The target is a phage envelope protein.

Target sequence: MSKAIENLLNAQQFAMSIRSQIGGFPYLAEALRKAGITRNIWNLPSCQSIYLTEYGSVVSQGTPLVNTTVDIPLFDREALIKALRIDQAGQSSFPEFLKASWEAGVVSYIVDFKKRVVIYYGVLGESYSEDYPAVEIG

Starting nanobody, numbered sequentially along the chain: EVQLVESGGGQVETGGSLRLSCQASGSIADIDMIAWFRQRPGKEREFVATIARIGDITTYGSSVKGRFTISRDNAKSTVYLQMNSLKPEDTAVYYCYALQGFRFSWGQGTQVTVSS

All structures and binding outcomes here are predictions from computed models of the complex, not measurements.

## Step 1

Together, Thr59Lys, Tyr97Ile and Leu99Trp are predicted to diminish binding. In CDR2, Lys59 keeps threonine's hydrogen bond to target Gln13 and adds one to Asn10. In CDR3, Ile97 still meets target Met16, while Trp99 extends leucine's reach to Ala15 and Leu32. Binder Glu1 loses a backbone hydrogen bond to target Ser92, but the contacts offer no clear explanation. The starting design remains the incumbent, the best so far.

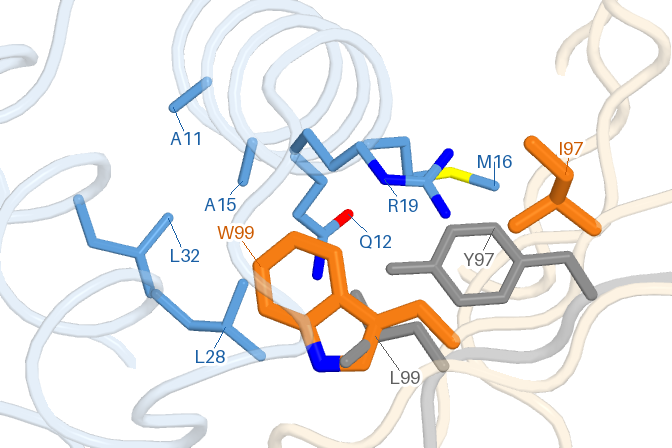
Leu99Trp and Tyr97Ile near target Ala15, Met16 and Leu32, with old side chains gray, new ones orange and target residues blue. The close-ups each come from a single predicted structure, whose polar contacts are dashed; only those that persist from model to model count as bonds in the text.

## Step 2

Asp32Phe, Ala98Phe and Phe102Trp are predicted to diminish binding sharply. In CDR3, Phe102 sits among target Phe25, Leu28, Leu32, Asn40 and Phe113; tryptophan keeps these neighbors, adds Val111 and hydrogen-bonds to Tyr109. The new phenylalanines gain little: Phe32 leans on target Gln12, and Phe98 only grazes Met16. Their bulk may disturb the loops, though neither is tested alone.

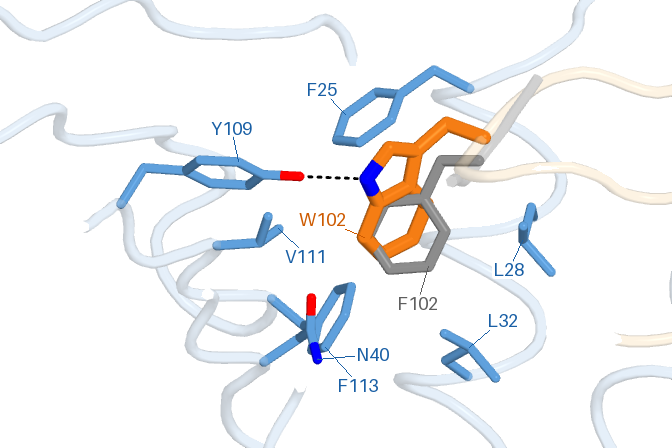
Phe102Trp among target Phe25, Leu28, Tyr109 and Val111.

## Step 3

With Asp30Leu, Leu99Asp and Phe102Tyr, predicted binding is greatly diminished, and the complex cannot be modeled reliably. Leucine lacks the polar side chain of CDR1's Asp30, which hydrogen-bonds to target Thr63. Aspartate at 99 would bring a charge against target Met16 and Leu28, where burying it is probably costly.

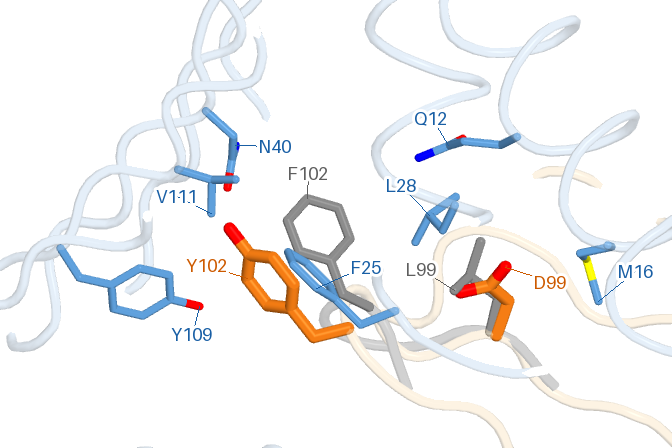
Phe102Tyr and Leu99Asp, overlaid on the incumbent's pose, near target Met16, Phe25 and Leu28.

## Step 4

Asp30His, Met33Leu and Ala98Ile are expected to diminish binding steeply. The binder's placement becomes uncertain, so only the old contacts can guide us. Asp30's hydrogen bonds to target Thr63 are at stake, as is Met33's fit along the target helix bearing Leu9, Gln12, Gln13 and Met16. Ala98 has little contact to lose.

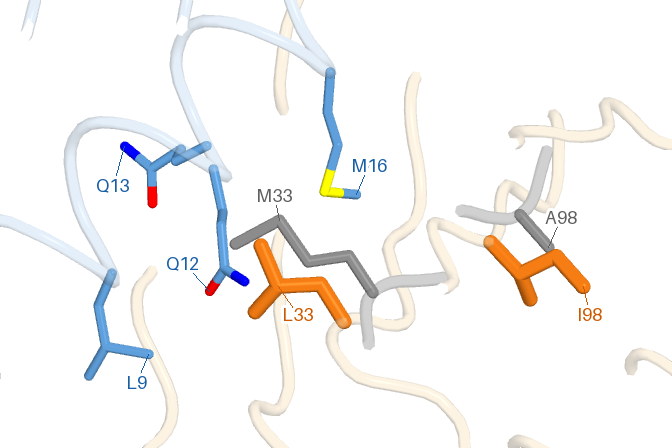
Met33Leu and Ala98Ile beside target Leu9, Gln12, Gln13 and Met16.

## Step 5

Three CDR3 substitutions, Tyr97Phe, Gly101Pro and Phe102Glu, greatly diminish predicted binding and leave no dependable model. Glutamate would put a charge in the largely hydrophobic pocket that holds Phe102. Proline may also restrict the loop where Gly101 skims target Phe94.

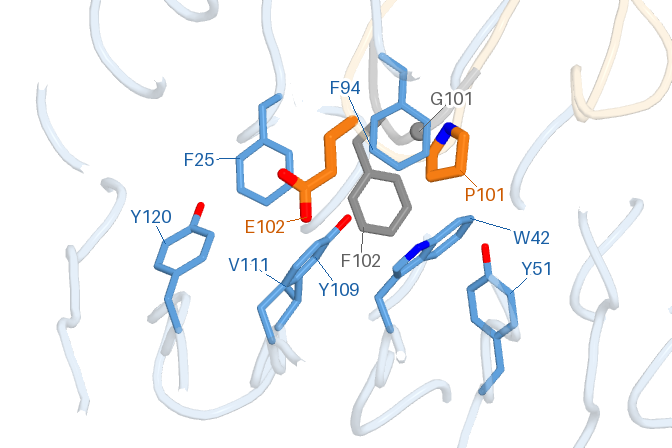
Phe102Glu and Gly101Pro, overlaid on the incumbent's pose, near target Phe25, Phe94 and Tyr109.

## Step 6

Ala98Val, Phe102Gln and Arg103Ile are predicted to diminish binding severely, again with uncertain geometry. Two neighboring CDR3 contacts change at once. Glutamine offers the pocket no aromatic ring, and isoleucine cannot reproduce Arg103's salt bridge to target Asp87. Either loss could matter.

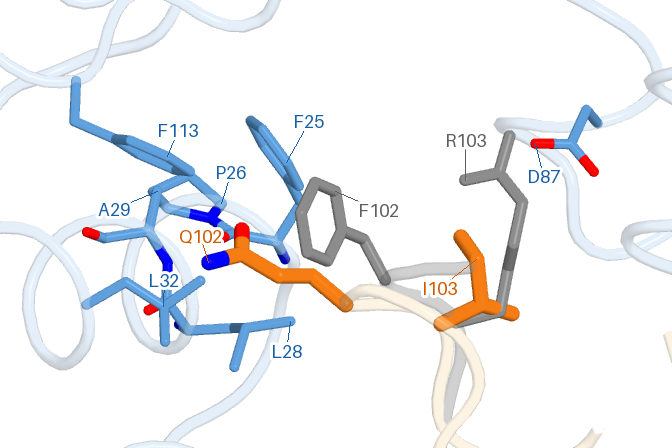
Phe102Gln and Arg103Ile, overlaid on the incumbent's pose, near target Phe25, Leu28 and Asp87.

## Step 7

The CDR1 pair Met33Leu and Ile34Val is predicted to diminish binding. Leu33 retains target Gln12 and Met16 but lets go of Leu9 and Gln13, and binder Thr59 loses its hydrogen bond to Gln13. The shorter, branched leucine may follow the helix less well than methionine. Position 34 makes no lasting target contact either way, though it could affect loop shape.

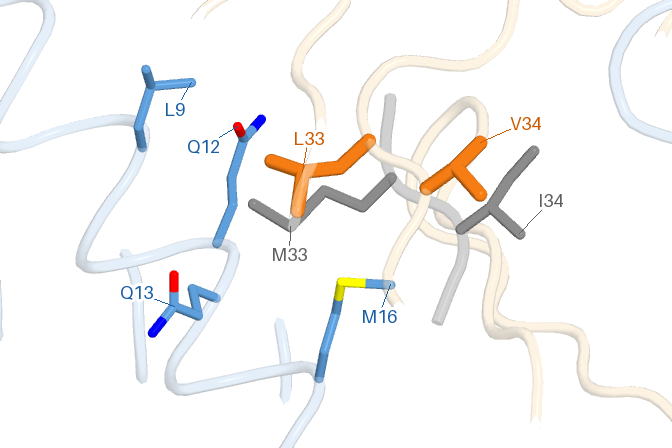
Met33Leu and Ile34Val with target Leu9, Gln12, Gln13 and Met16.

## Step 8

Ala35Ser, Tyr97Trp and Phe102Met markedly diminish predicted binding. Positions 35 and 97 meet target Met16 much as before, while binder Leu99 loses it. Met102 stays in the pocket, trading target Asn40 for Ala29. Hydrophobicity alone may be insufficient here, since a flexible chain fills space differently from a flat ring.

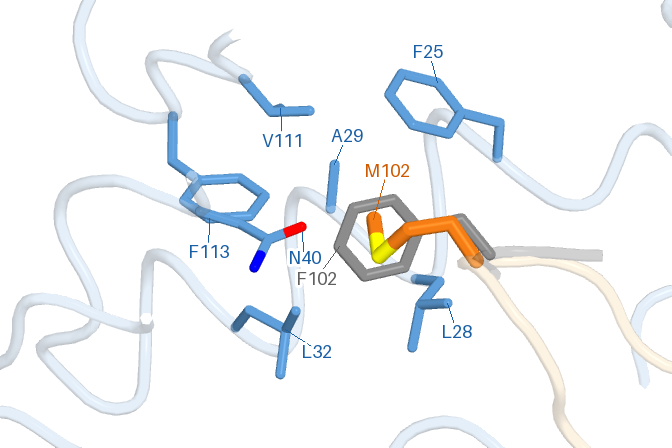
Phe102Met among target Phe25, Leu28, Ala29 and Leu32.

## Step 9

For Asp30Met with Phe104Trp, the prediction is greatly diminished binding and no trustworthy arrangement. Methionine gives up aspartate's side-chain hydrogen bonding to target Thr63. In CDR3, Phe104 rests against target Met16 and Leu28, where a larger ring may not fit.

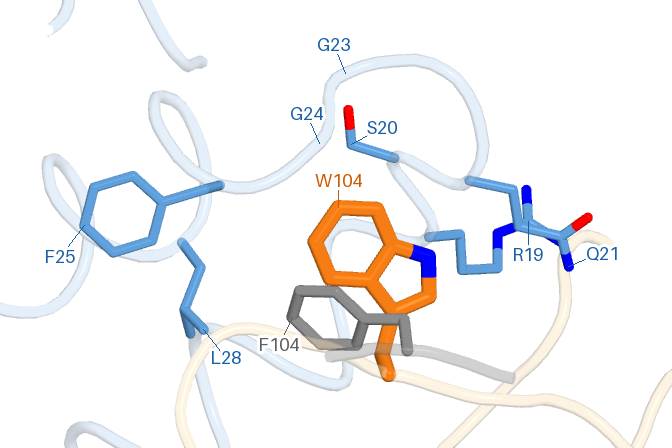
Phe104Trp near target Arg19, Phe25 and Leu28.

## Step 10

Met33Leu, Ala52Ser and Gln100Glu are predicted to diminish binding. Leu33 again loses target Leu9, which Ser52, like alanine, only brushes. In CDR3, Glu100 keeps target Phe94 but loses Pro95. Framework Arg45 also approaches target Arg19, a potentially repulsive pairing. The recurring loss at 33 makes leucine a suspect, without isolating it.

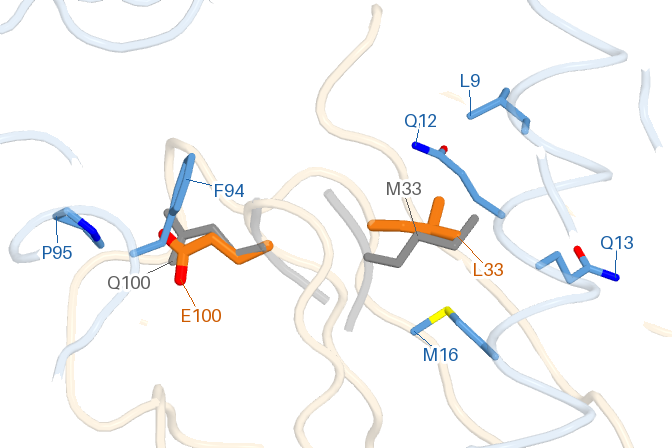
Met33Leu and Gln100Glu with target Leu9, Met16, Phe94 and Pro95.

## Step 11

Arg53Pro, Phe102Ser and Arg103Leu are expected to diminish binding heavily, and no clear binding mode emerges. CDR2's Arg53 hydrogen-bonds to target Ser60 and the backbone of Gln61, which proline's side chain cannot do. Serine would leave the pocket mostly empty, and leucine removes the charge facing target Asp87.

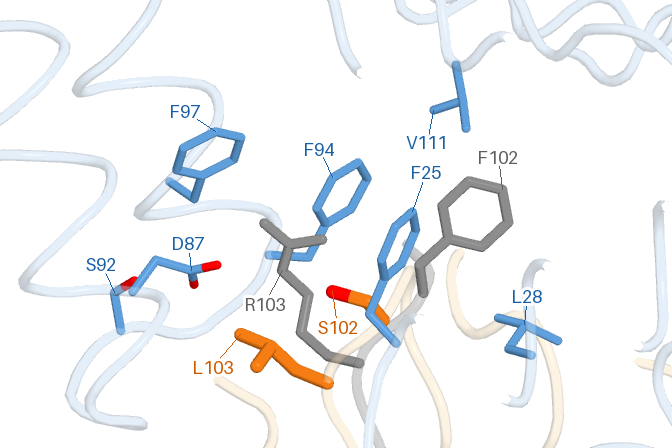
Phe102Ser and Arg103Leu, overlaid on the incumbent's pose, near target Phe25, Asp87 and Phe94.

## Step 12

Predicted binding is much diminished by Arg53Glu, Phe102Tyr and Arg103Trp, and the binder's position is unresolved. Glutamate cannot donate a hydrogen bond as Arg53 does, and tryptophan forfeits the salt bridge to target Asp87. Tyr102 preserves a ring, but with these companions its own effect is unreadable.

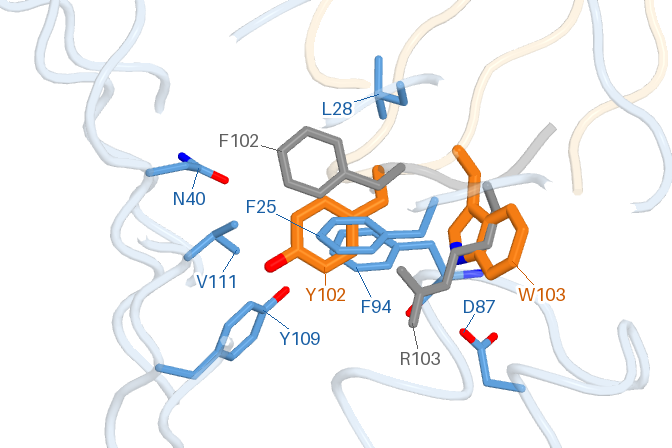
Phe102Tyr and Arg103Trp near target Phe25, Asp87 and Tyr109.

## Step 13

Asp32Gly, Met33Arg and Tyr97Phe are predicted to diminish binding drastically, without a reliable model. Arginine would set a long, charged side chain beside target Leu9 and Met16, and glycine may loosen CDR1. Phe97 removes only a hydroxyl from the ring facing Met16. The starting design is still the incumbent.

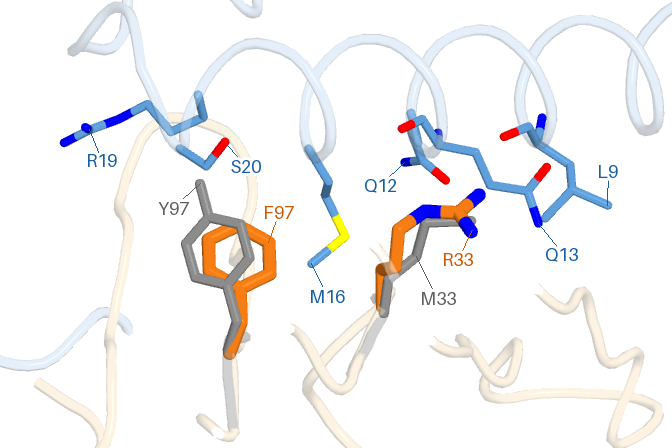
Met33Arg and Tyr97Phe, overlaid on the incumbent's pose, near target Leu9, Gln12 and Met16.

## Step 14

Met33His and Phe102Trp are predicted to boost binding, and this variant becomes the incumbent. His33 keeps target Leu9 and Met16 and gains a hydrogen bond to Gln12, although binder Thr59 loses its bond to Gln13. Trp102 adds target Phe94 and Val111 and hydrogen-bonds to Tyr109. Both rings seem to suit their sites by combining close packing with a polar nitrogen. Credit cannot be divided, but step 2's decline now looks more attributable to its phenylalanines.

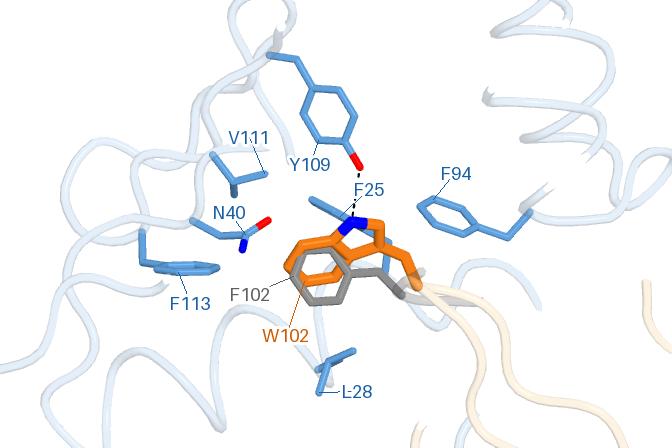
Phe102Trp with target Phe25, Phe94, Tyr109 and Val111.

## Step 15

Adding Arg53Lys, Ile57Val and Gln100Glu boosts predicted binding, and all three are carried forward. Lys53 preserves arginine's hydrogen bonds to target Ser60 and Gln61. Nearby in CDR2, Val57 touches target Leu9 where isoleucine touched Met1, and Thr59 regains its bond to Gln13. Glu100 retains target Phe94 and Pro95. These modest shifts do not reveal which substitution helps.

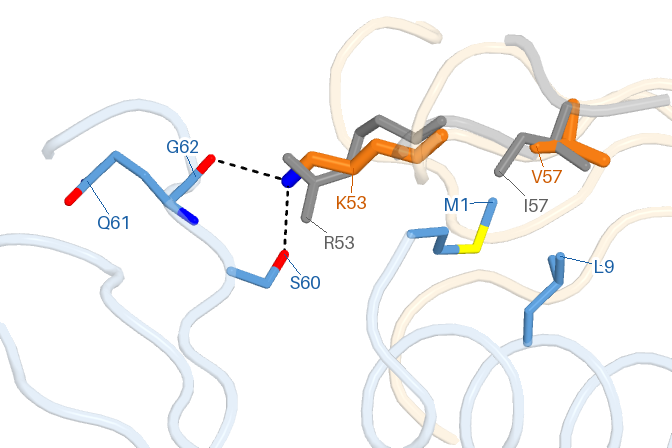
Arg53Lys and Ile57Val near target Met1, Leu9, Ser60 and Gln61.

## Step 16

The reversions His33Met, Glu100Gln and Trp102Phe are predicted to diminish binding, so the incumbent stands. Met33 loses target Leu9 and the hydrogen bond to Gln12. Phe102 loses target Asn40, Phe94, Val111 and the bond to Tyr109. Position 100 keeps its contacts, which points tentatively to 33 and 102.

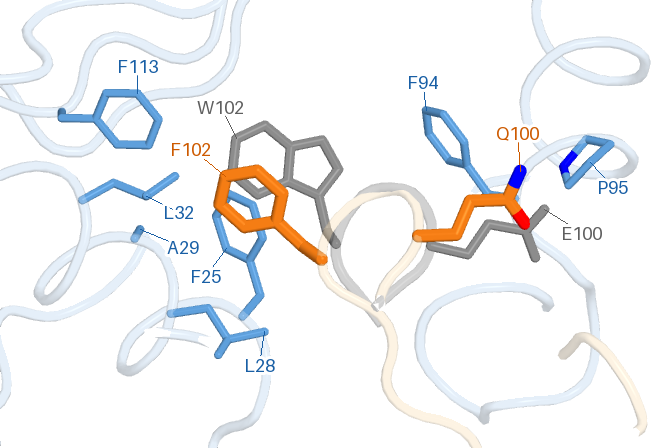
Trp102Phe and Glu100Gln near target Phe25, Leu28, Phe94 and Pro95.

## Step 17

Ile54Leu, Gly55Leu and Tyr97Leu are predicted to boost binding, giving a new incumbent. In CDR2, Leu54 adds target Leu8 and Ser60 to isoleucine's contact with Leu9, and Leu55 reaches Ile5, where glycine made no steady contact. Leu97 stays against target Met16 but gives up tyrosine's hydrogen bond to its backbone. Wider hydrophobic coverage of the helix may outweigh that loss and the loss of binder Thr59's bond to target Gln13.

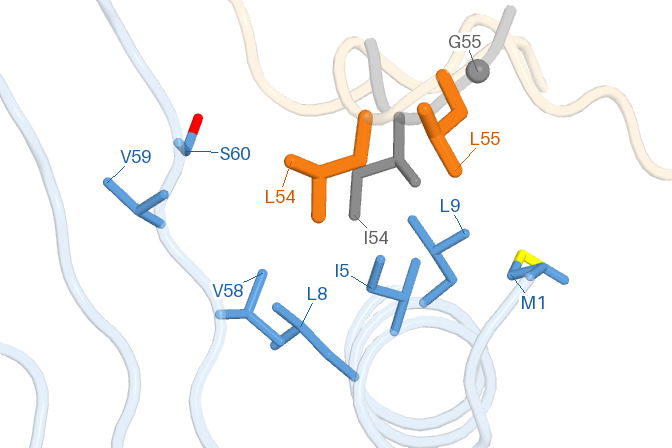
Ile54Leu and Gly55Leu beside target Ile5, Leu8, Leu9 and Ser60.

## What the target wants

The best design carries the substitutions from steps 14, 15 and 17. Its predicted binding is greatly boosted over the start, and its interface is modeled with confidence.

Final sequence: EVQLVESGGGQVETGGSLRLSCQASGSIADIDHIAWFRQRPGKEREFVATIAKLLDVTTYGSSVKGRFTISRDNAKSTVYLQMNSLKPEDTAVYYCLALEGWRFSWGQGTQVTVSS

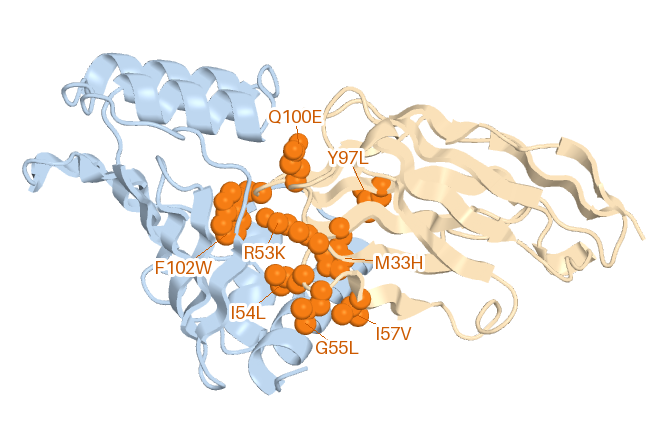
The final complex, with the target pale blue, the binder pale orange and side chains changed from the start as orange spheres.

The predictions favor a large aromatic at binder position 102, preferably tryptophan, filling the pocket around target Phe25, Leu28 and Leu32 and bonding to Tyr109. Along the target helix, they favor hydrophobic side chains at 54, 55 and 57 against Ile5, Leu8 and Leu9, and at 97 and 104 against Met16, with histidine at 33 bonding to Gln12. Polar contacts complete the interface: binder Asp30 with target Thr63, lysine or arginine at 53 with Ser60 and Gln61, and Arg103 with Asp87.

The predictions disfavor variants that replace Asp30 or Arg103, remove the positive side chain at 53, put a nonaromatic residue at 102, enlarge Ala98, or place leucine or arginine at 33. Because the substitutions come in groups, each of these preferences remains an inference.